# Fitting a helical minibinder to a TOBE domain protein

A phenylalanine stands out from a helix near the start of our target, offering a broad, greasy ring for a binder to settle against. The target is a TOBE domain-containing protein from Alphaproteobacteria, and the sequence may cover just one domain.

Target sequence: MNRFVADFVGETNFLPVEVLAAHPGQATVRTPFGQVMRVPAPAGIVTGQATLSVRPEKVNLGDQAPVGAFQATVVNKNYMGGYTHYLLSAHGVELRGSRRNASRDGDAIQVGSTVPAGFSEISARVLAA

Starting binder: SESVMEKFKKRLSGDIPKKYEEAMKRAVKGEATDEDKKLIYKFRDERPDEFALFLLSYLKSNQ

Predicted complex (target, then binder):
């Protein structure tokens, strides 16, 4: 295993999804979290199993969670100053997210708690299988 | 079995500059120079979708 490349893999969420329908430049997918979303996708995508990518800074939680959020359990957190990184778990799937810190007093989310989490349709994309 | 770079190139809708391709080839082998690493960061910034595809190809090859 090459550590340099592996570190990039660790900085990206790759989620298993099912493609339900293909459209020009997009696909309708079902996420493991029960969401049905229409997201960017490559030409020629077909129905069936695929991989969705979404960057951790686009996965928001708690009071910053987007409309259509799913419930996730906080597995771990790491304070980064202006924001906090979170490792989340939902439906047996882990994903990384973030939350902007309003002040040092704003760190209310604790490990072990269940919070709303999610990402917008424009923040994710289906990758070619 | 099919190499990381072969999987990646099959899934591209177009070509990438050879400098990025060669840097990624060396990185997959654990042989990236400091210049190669700088090029790979630049590729990520310039072409994030293609970079995500490279990472996925790497992940699937290494399971």
């Amino acid at each position: 295993m090459n550590r340099f490349v592996a570190d990039f893999v660790g900085e990206t969420n790759f989620l298993p999804v099912e493609v339900l329908a293909a459209h020009p430049g997009q696909a309708t997918v079902r996420t493991p979290f029960g969401q049905v979303m229409r997201v960017p996708a490559p030409a020629g995508i077909v129905t069936g199993q695929a991989t969705l990518s979404v960057r951790p800074e686009k996965v928001n939680l708690g009071d910053q969670a987007p409309v259509g959020a799913f419930q996730a359990t906080v597995v771990n957190k790491n304070y980064m100053g202006g924001y906090t990184h979170y490792l989340l778990s939902a439906h047996g799937v882990e994903l990384r997210g973030s939350r902007r810190n309003a002040s040092r007093d704003g760190d209310a989310i604790q490990v072990g708690s269940t919070v709303p989490a999610g990402f917008s349709e424009i923040s994710a994309r289906v990758l070619a299988a | 079995s099919e190499s990381v770079m072969e999987k990646f190139k099959k899934r591209l809708s177009g070509d990438i500059p050879k400098k990025y391709e060669e840097a990624m080839k060396r990185a997959v082998k654990g042989e990236a120079t400091d210049e190669d690493k700088k090029l790979i960061y630049k590729f990520r910034d310039e072409r994030p979708d293609e970079f995500a595809l490279f990472l996925l190809s790497y992940l699937k090859s290494n399971q």

The binder has 63 residues and four helices. Its third and fourth helices meet that ring, the target's F8, along with nearby F4, V5 and V9. The fourth also reaches the target's strand residues F14 and T51, and its tail around R125 and L127.

All structures and binding outcomes here are computed estimates, and none has been measured. Each candidate is compared with the parent sequence, the best design so far, and its changes are kept only if it comes out ahead. Changes always refer to binder residues.

## 1. What does glutamine do at position 56?

L56Q replaces a helix 4 leucine that rests against the target's F14, T51 and L127. Predicted affinity is about the same, so the parent sequence stays. Glutamine keeps those neighbors and adds a hydrogen bond to T51, which may offset the cost of putting a polar group in greasy surroundings.

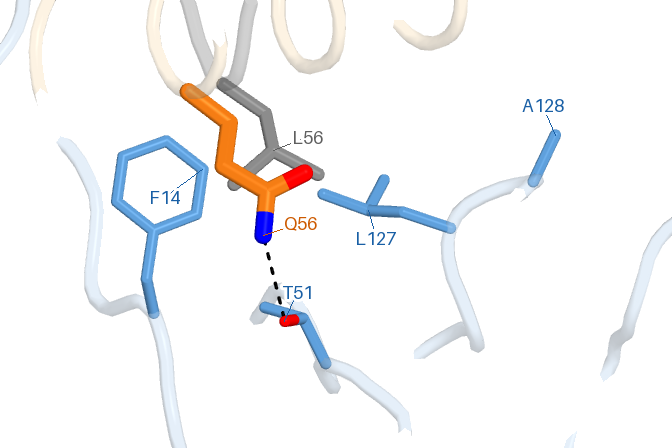
L56Q, with the old side chain in gray, the new one in orange, and target residues F14, T51, L127 and A128 in blue. Each close-up shows one of several predicted models, with close polar atoms joined by dashes; the discussion ignores those that don't recur across predictions.

## 2. How do serine and proline sit in helix 4?

D49S/L56P changes that same leucine and an aspartate that forms a salt bridge with the target's R125. The result is a large predicted loss, with no reliable bound structure. Proline is the likelier cause, since it disrupts a helix's backbone hydrogen bonding, but serine also gives up the charge pair.

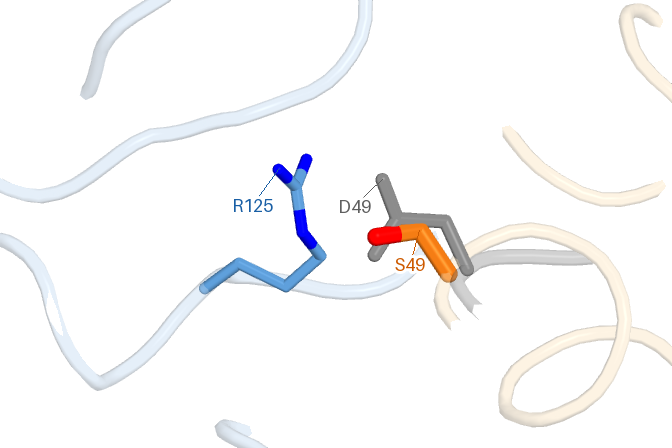
D49S laid onto the parent's pose, beside target R125.

## 3. What if positions 56 and 58 are trimmed?

L56A/Y58F shortens the leucine and removes the hydroxyl from a tyrosine that touches the target's V5 and hydrogen-bonds to the backbone of its N2. By the model, this candidate is far less likely to bind, and its position on the target is uncertain. Alanine may leave a gap beside the target's F14 and L127, while phenylalanine cannot make that hydrogen bond. Either could matter.

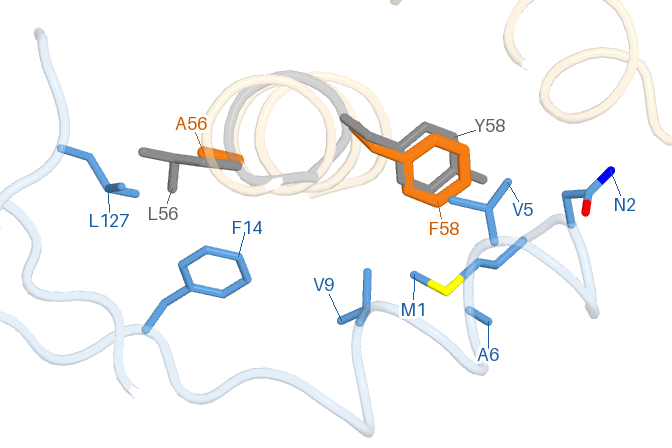
L56A/Y58F, with target residues including N2, V5, F14 and L127.

## 4. How do branched side chains fare near the target's helix?

K37I/F51V alters a helix 3 lysine lying against the target's F4 and a helix 4 phenylalanine against its F8. Predicted affinity is much lower, and no dependable complex emerges. Valine probably cannot cover F8 as a ring does. Both new residues also branch close to the backbone, which helices tend to dislike.

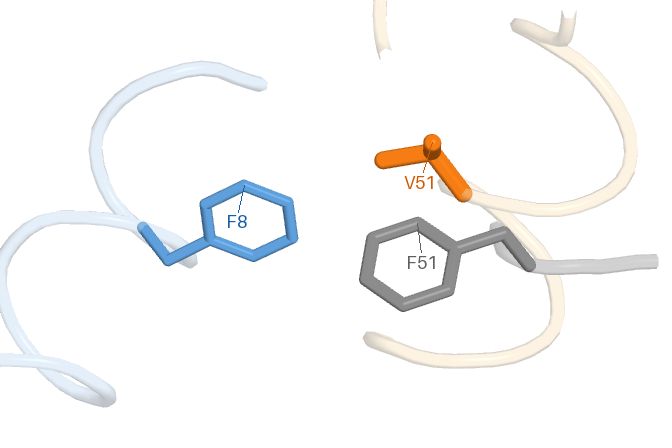
F51V beside target F8.

## 5. What happens when two helix 4 leucines change?

In L53I/L59K, the first leucine contacts the target's A128, and the second only grazes its V9 and F14. The pair is predicted to strengthen binding and becomes the parent sequence.

I53 just brushes the target's L127, while K59 settles against V9 and F14. The binder's Y58 also gains contact with V9 and loses its hydrogen bond to N2. Lysine's long hydrocarbon stem can plausibly cover a greasy edge while its charge stays in water, though neither change is tested alone.

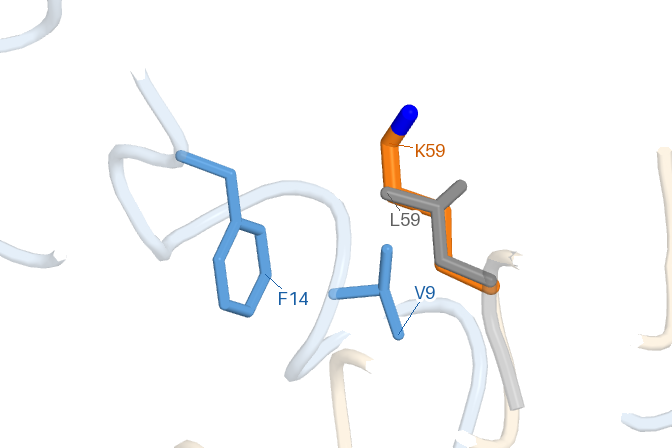
L59K beside target V9 and F14.

## 6. What does leucine do at position 11?

R11L replaces a helix 1 arginine that touches A129, the last residue of the target sequence. Predicted affinity hardly moves, and the change is dropped. Leucine contacts both A128 and A129 on the target, suggesting that this peripheral spot has little need for a positive charge.

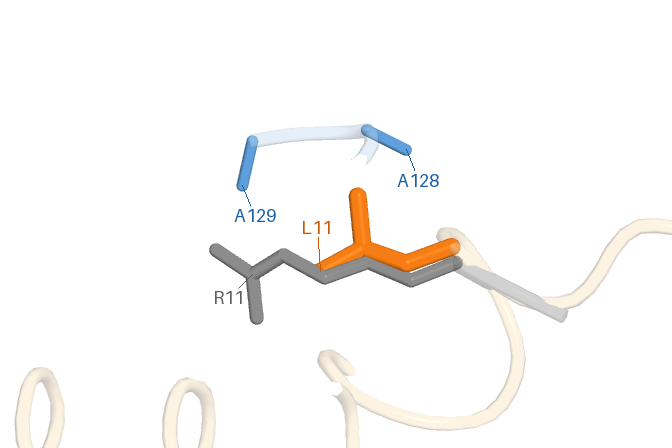
R11L beside target A128 and A129.

## 7. How much does helix 2 matter?

K25E/V28A changes a lysine with no lasting target contact and a valine whose backbone hydrogen-bonds to the target's N2. This candidate is predicted to bind more tightly, and both changes join the parent sequence.

E25 stays clear of the target, and A28 only skims its V5. The contacts do not explain the gain. Alanine suits helices better than valine, so an effect on the binder's own fold is possible.

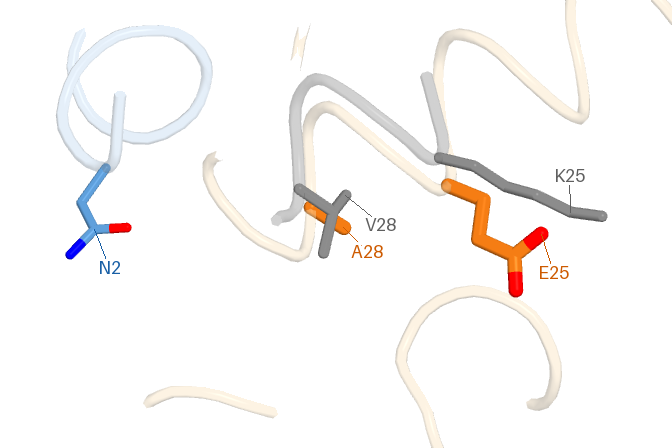
K25E/V28A, with target N2.

## 8. What if a ring replaces the salt bridge?

Y41H/D49F changes a helix 3 tyrosine against the target's F4 and F8, and the aspartate paired with its R125. The model shows no clear gain or loss, so the parent stands.

H41 keeps both aromatic neighbors, and F49 lies against the target's R125 and L127. The binder's A27 and A28 also gain backbone hydrogen bonds to the target's N2. The salt bridge appears replaceable in this combination, perhaps because new nonpolar contact compensates.

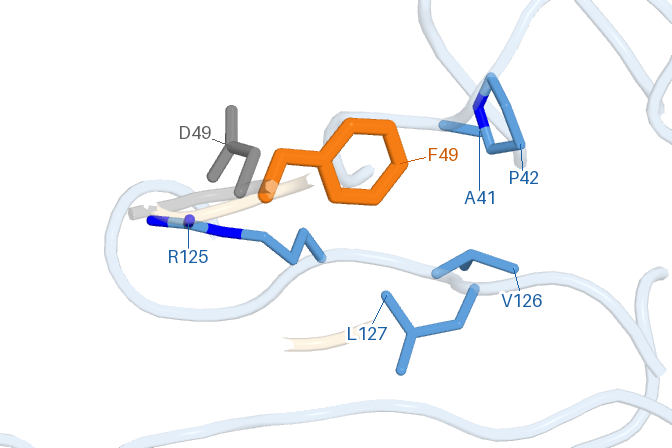
D49F among target A41, P42, R125, V126 and L127.

## 9. What do lysine at 25 and asparagine at 52 do?

E25K/A52N restores the original lysine at a position away from the target, and replaces a helix 4 alanine touching the target's L127. Predicted affinity is lower. K25 makes no lasting contact, while N52 still meets L127. A polar amide may suit that leucine poorly, but undoing an earlier change could also contribute.

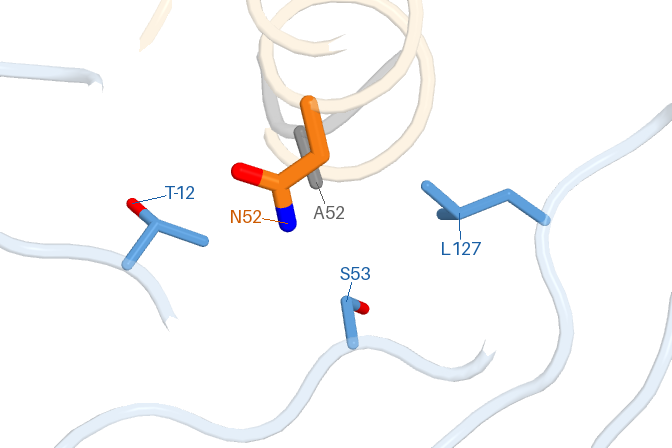
A52N near target T12, S53 and L127.

## 10. How does aspartate fare at position 51?

F51D swaps the ring resting on the target's F8 for a short, charged side chain. It is predicted to weaken binding sharply, leaving no trustworthy bound arrangement. As a lone change, it shows that this position matters to the model. Aspartate removes the aromatic contact and probably puts a charge where water cannot easily reach it.

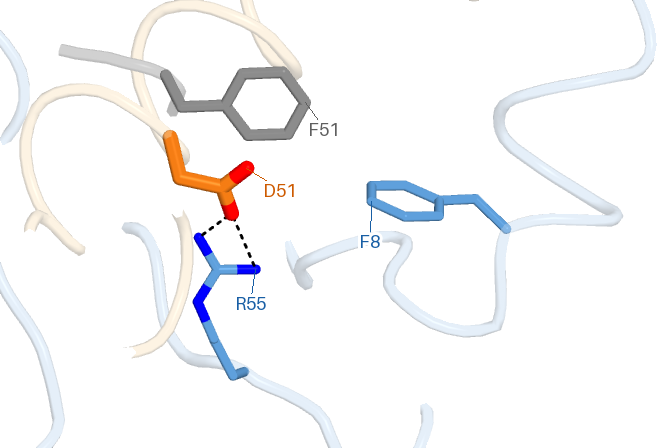
F51D with target F8 and R55.

## 11. What do an acid at 27 and a ring at 59 do?

A27D/K59Y changes a helix 2 alanine lightly touching the target's F4 and V5, and the lysine against its V9 and F14. A large predicted loss follows, and the model cannot place the binder with confidence. Aspartate brings charge close to nonpolar residues, and tyrosine may be too bulky for the space lysine occupies. Their effects cannot be separated here.

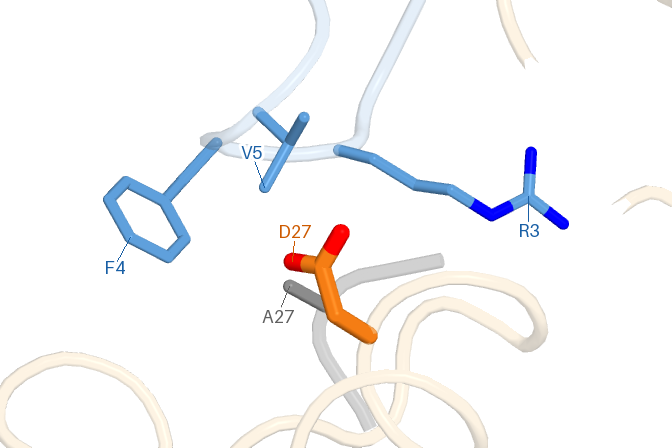
A27D beside target R3, F4 and V5.

## 12. What happens when asparagine at 52 is paired with leucine at 7?

K7L/A52N changes a helix 1 lysine with no steady target contact, along with the alanine beside the target's L127. The candidate is less likely to bind, by the model.

L7 stays off the target and N52 still touches L127, while the binder's R11 and K59 lose contact with the target's A128 and F14, respectively. A52N has now accompanied a predicted loss with two different partners, making it the likely cause.

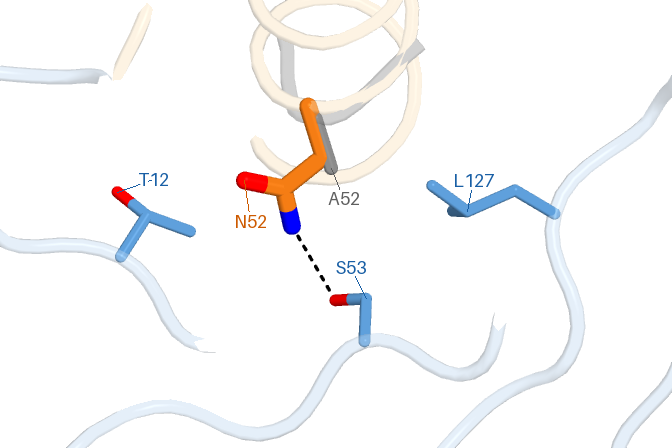
A52N with target T12, S53 and L127.

## 13. How does lysine fare in the middle of the interface?

K29A/L55K changes a helix 2 lysine that makes no regular target contact, and a helix 4 leucine nestled among the target's F8, V9 and F14. This candidate is predicted to bind far more weakly, with no settled binding geometry. L55K is the likelier cause. Position 55 is surrounded by greasy side chains, so a charge probably has less access to water than at 59.

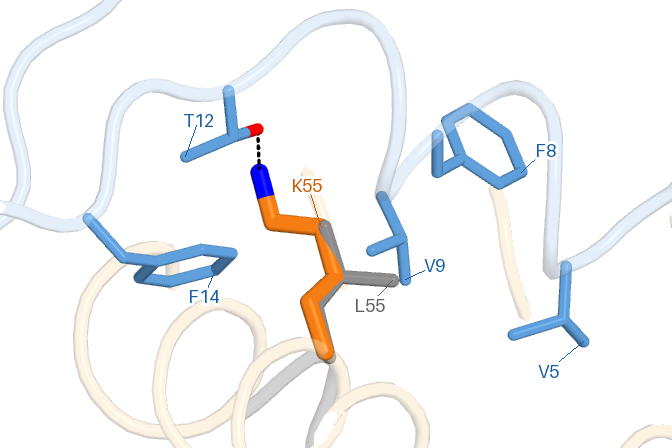
L55K among target V5, F8, V9, T12 and F14.

## 14. What about acids at both 27 and 49?

A27D/D49E replaces the alanine near the target's F4 and V5 and lengthens the acid paired with its R125. Predicted affinity is far lower, and the bound structure is again uncertain. Glutamate keeps the charge, and position 49 has already accepted phenylalanine in another pairing. Suspicion therefore falls on A27D, shared with candidate 11, although it is never tested alone.

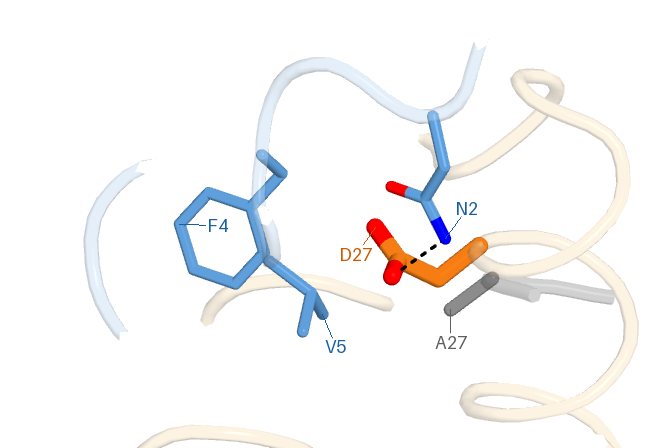
A27D beside target N2, F4 and V5.

## 15. What if the ring moves along helix 4?

F51Q/L56F removes the phenylalanine against the target's F8 and puts one in place of the leucine touching its F14, T51 and L127. The outcome is a predicted loss.

F56 keeps the leucine's neighbors, but Q51 hardly reaches F8. The binder's A52 and F54 also lose contact with the target's L127 and V5, respectively. Poorer coverage of F8 would fit the other results at position 51, though the bulkier F56 may also shift the helix.

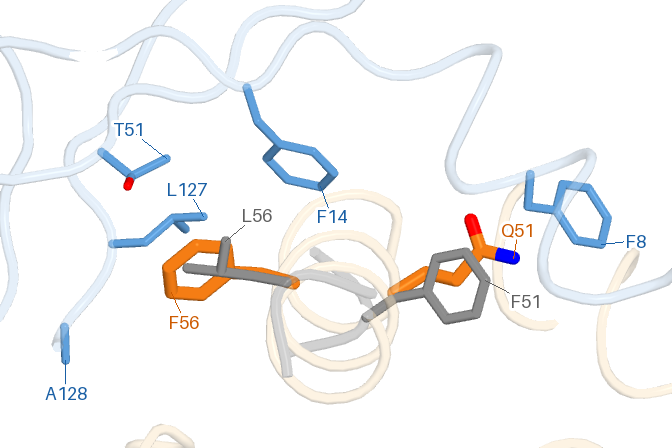
F51Q/L56F with target F8, F14, T51, L127 and A128.

## 16. What does leucine do at position 52?

A52L enlarges the alanine that touches the target's L127. The model gives a predicted gain, and this candidate becomes the parent sequence. L52 has the same partner, so the benefit probably comes from covering it more fully. Asparagine is similar in size to leucine but polar, which suggests that the added bulk needs to be hydrophobic.

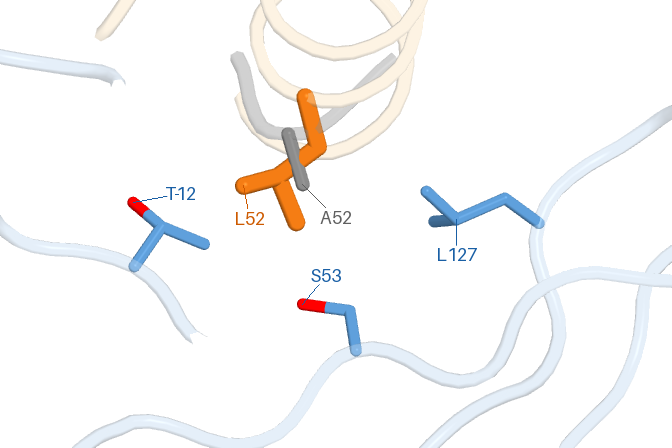
A52L near target T12, S53 and L127.

## 17. What does threonine do near the binder's N terminus?

V4T changes a helix 1 valine with no persistent target contact. Predicted affinity is essentially unchanged, and the parent keeps its valine. Threonine has a similar shape and also stays away from the target, so it probably disturbs little.

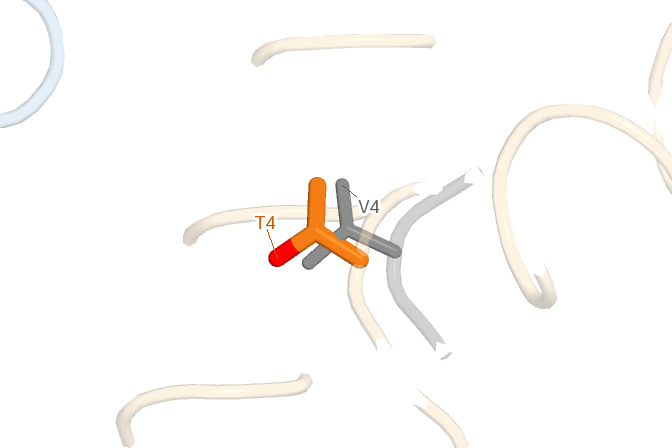
V4T, with no target residue close enough to draw.

## 18. How do methionine and serine fare by the target's tail?

R11M/L52S changes the arginine against the target's A128 and A129, and the leucine against its L127. The pair is predicted to weaken binding.

M11 keeps only A128, and S52 still touches L127. The binder's G30 and A32 lose their backbone hydrogen bonds to the target's N2, and Y58 loses contact with its V9. Since position 11 tolerated leucine earlier, the small, polar serine is the more plausible cause.

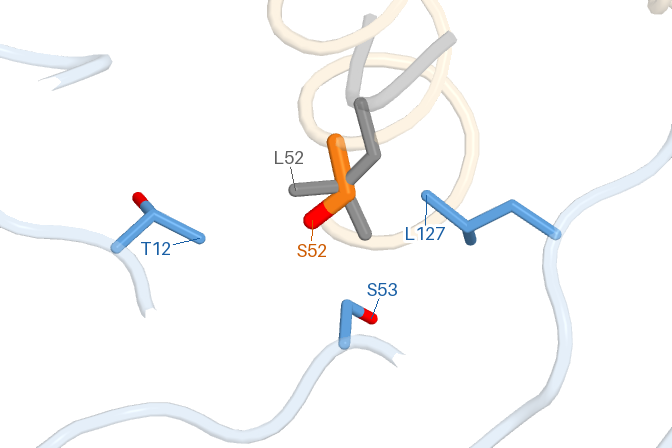
L52S near target T12, S53 and L127.

## 19. What if positions 44 and 54 get shorter side chains?

R44H/F54A changes a helix 3 arginine lying along the target's F8 and a helix 4 phenylalanine touching its V5. By the model, binding is much less likely, and no convincing complex forms. Histidine lacks arginine's reach, and alanine removes a ring that may support both the interface and the binder's fold. Either could be responsible.

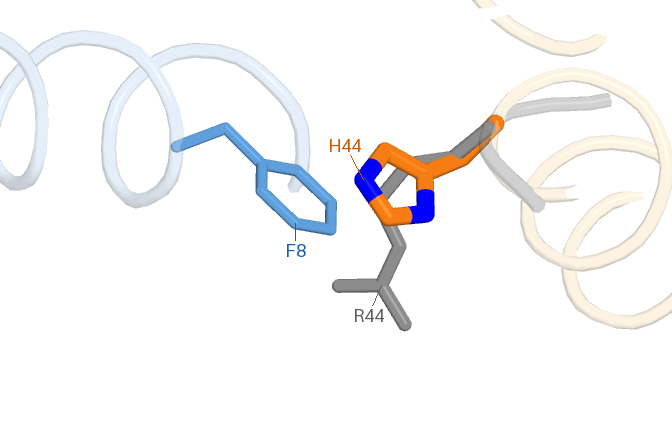
R44H laid onto the parent's pose, beside target F8.

## What this target wants from a binder

The best design is candidate 16, carrying K25E/V28A/A52L/L53I/L59K. Its interface is modelled with confidence, and its predicted affinity is much higher than the starting binder's.

Final binder: SESVMEKFKKRLSGDIPKKYEEAMERAAKGEATDEDKKLIYKFRDERPDEFLIFLLSYKKSNQ

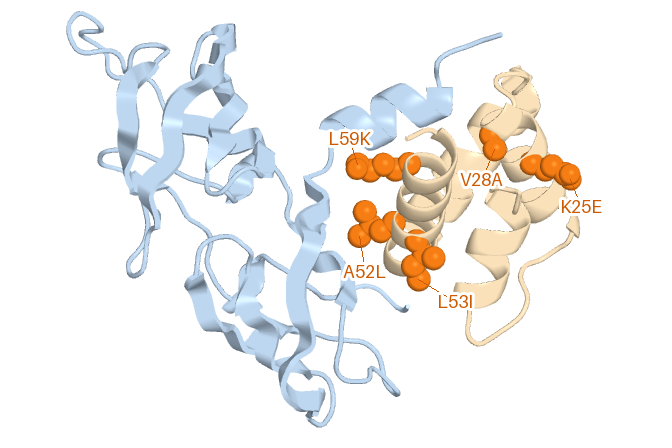
The final complex, with the target in pale blue, the binder in pale orange, and side chains that differ from the start as orange spheres.

The predictions favor a largely hydrophobic face on helix 4. The best-supported choices are an aromatic ring at 51 against the target's F8 and a leucine at 52 against its L127. The binder's L55 sits among the target's F8, V9 and F14, while F54 and Y58 cover its V5. These look worth keeping, although they are changed only in pairs. On helix 3, long or aromatic side chains at 37, 40, 41 and 44 cover the target's F4 and F8.

The margins appear more forgiving. Position 56 accepts leucine or glutamine, and 11 accepts arginine or leucine. Position 49 can meet the target's R125 with aspartate or, alongside Y41H, phenylalanine. Lysine at 59, introduced with I53, suits the edge by the target's V9 and F14. Extra hydrogen bonds do not by themselves raise predicted affinity.

The predictions argue most directly against aspartate at 51. With less certainty, they also disfavor charge at 55 or 27, small or polar residues at 52, proline within helix 4, and trimming the side chains that cover the target's hydrophobic patch.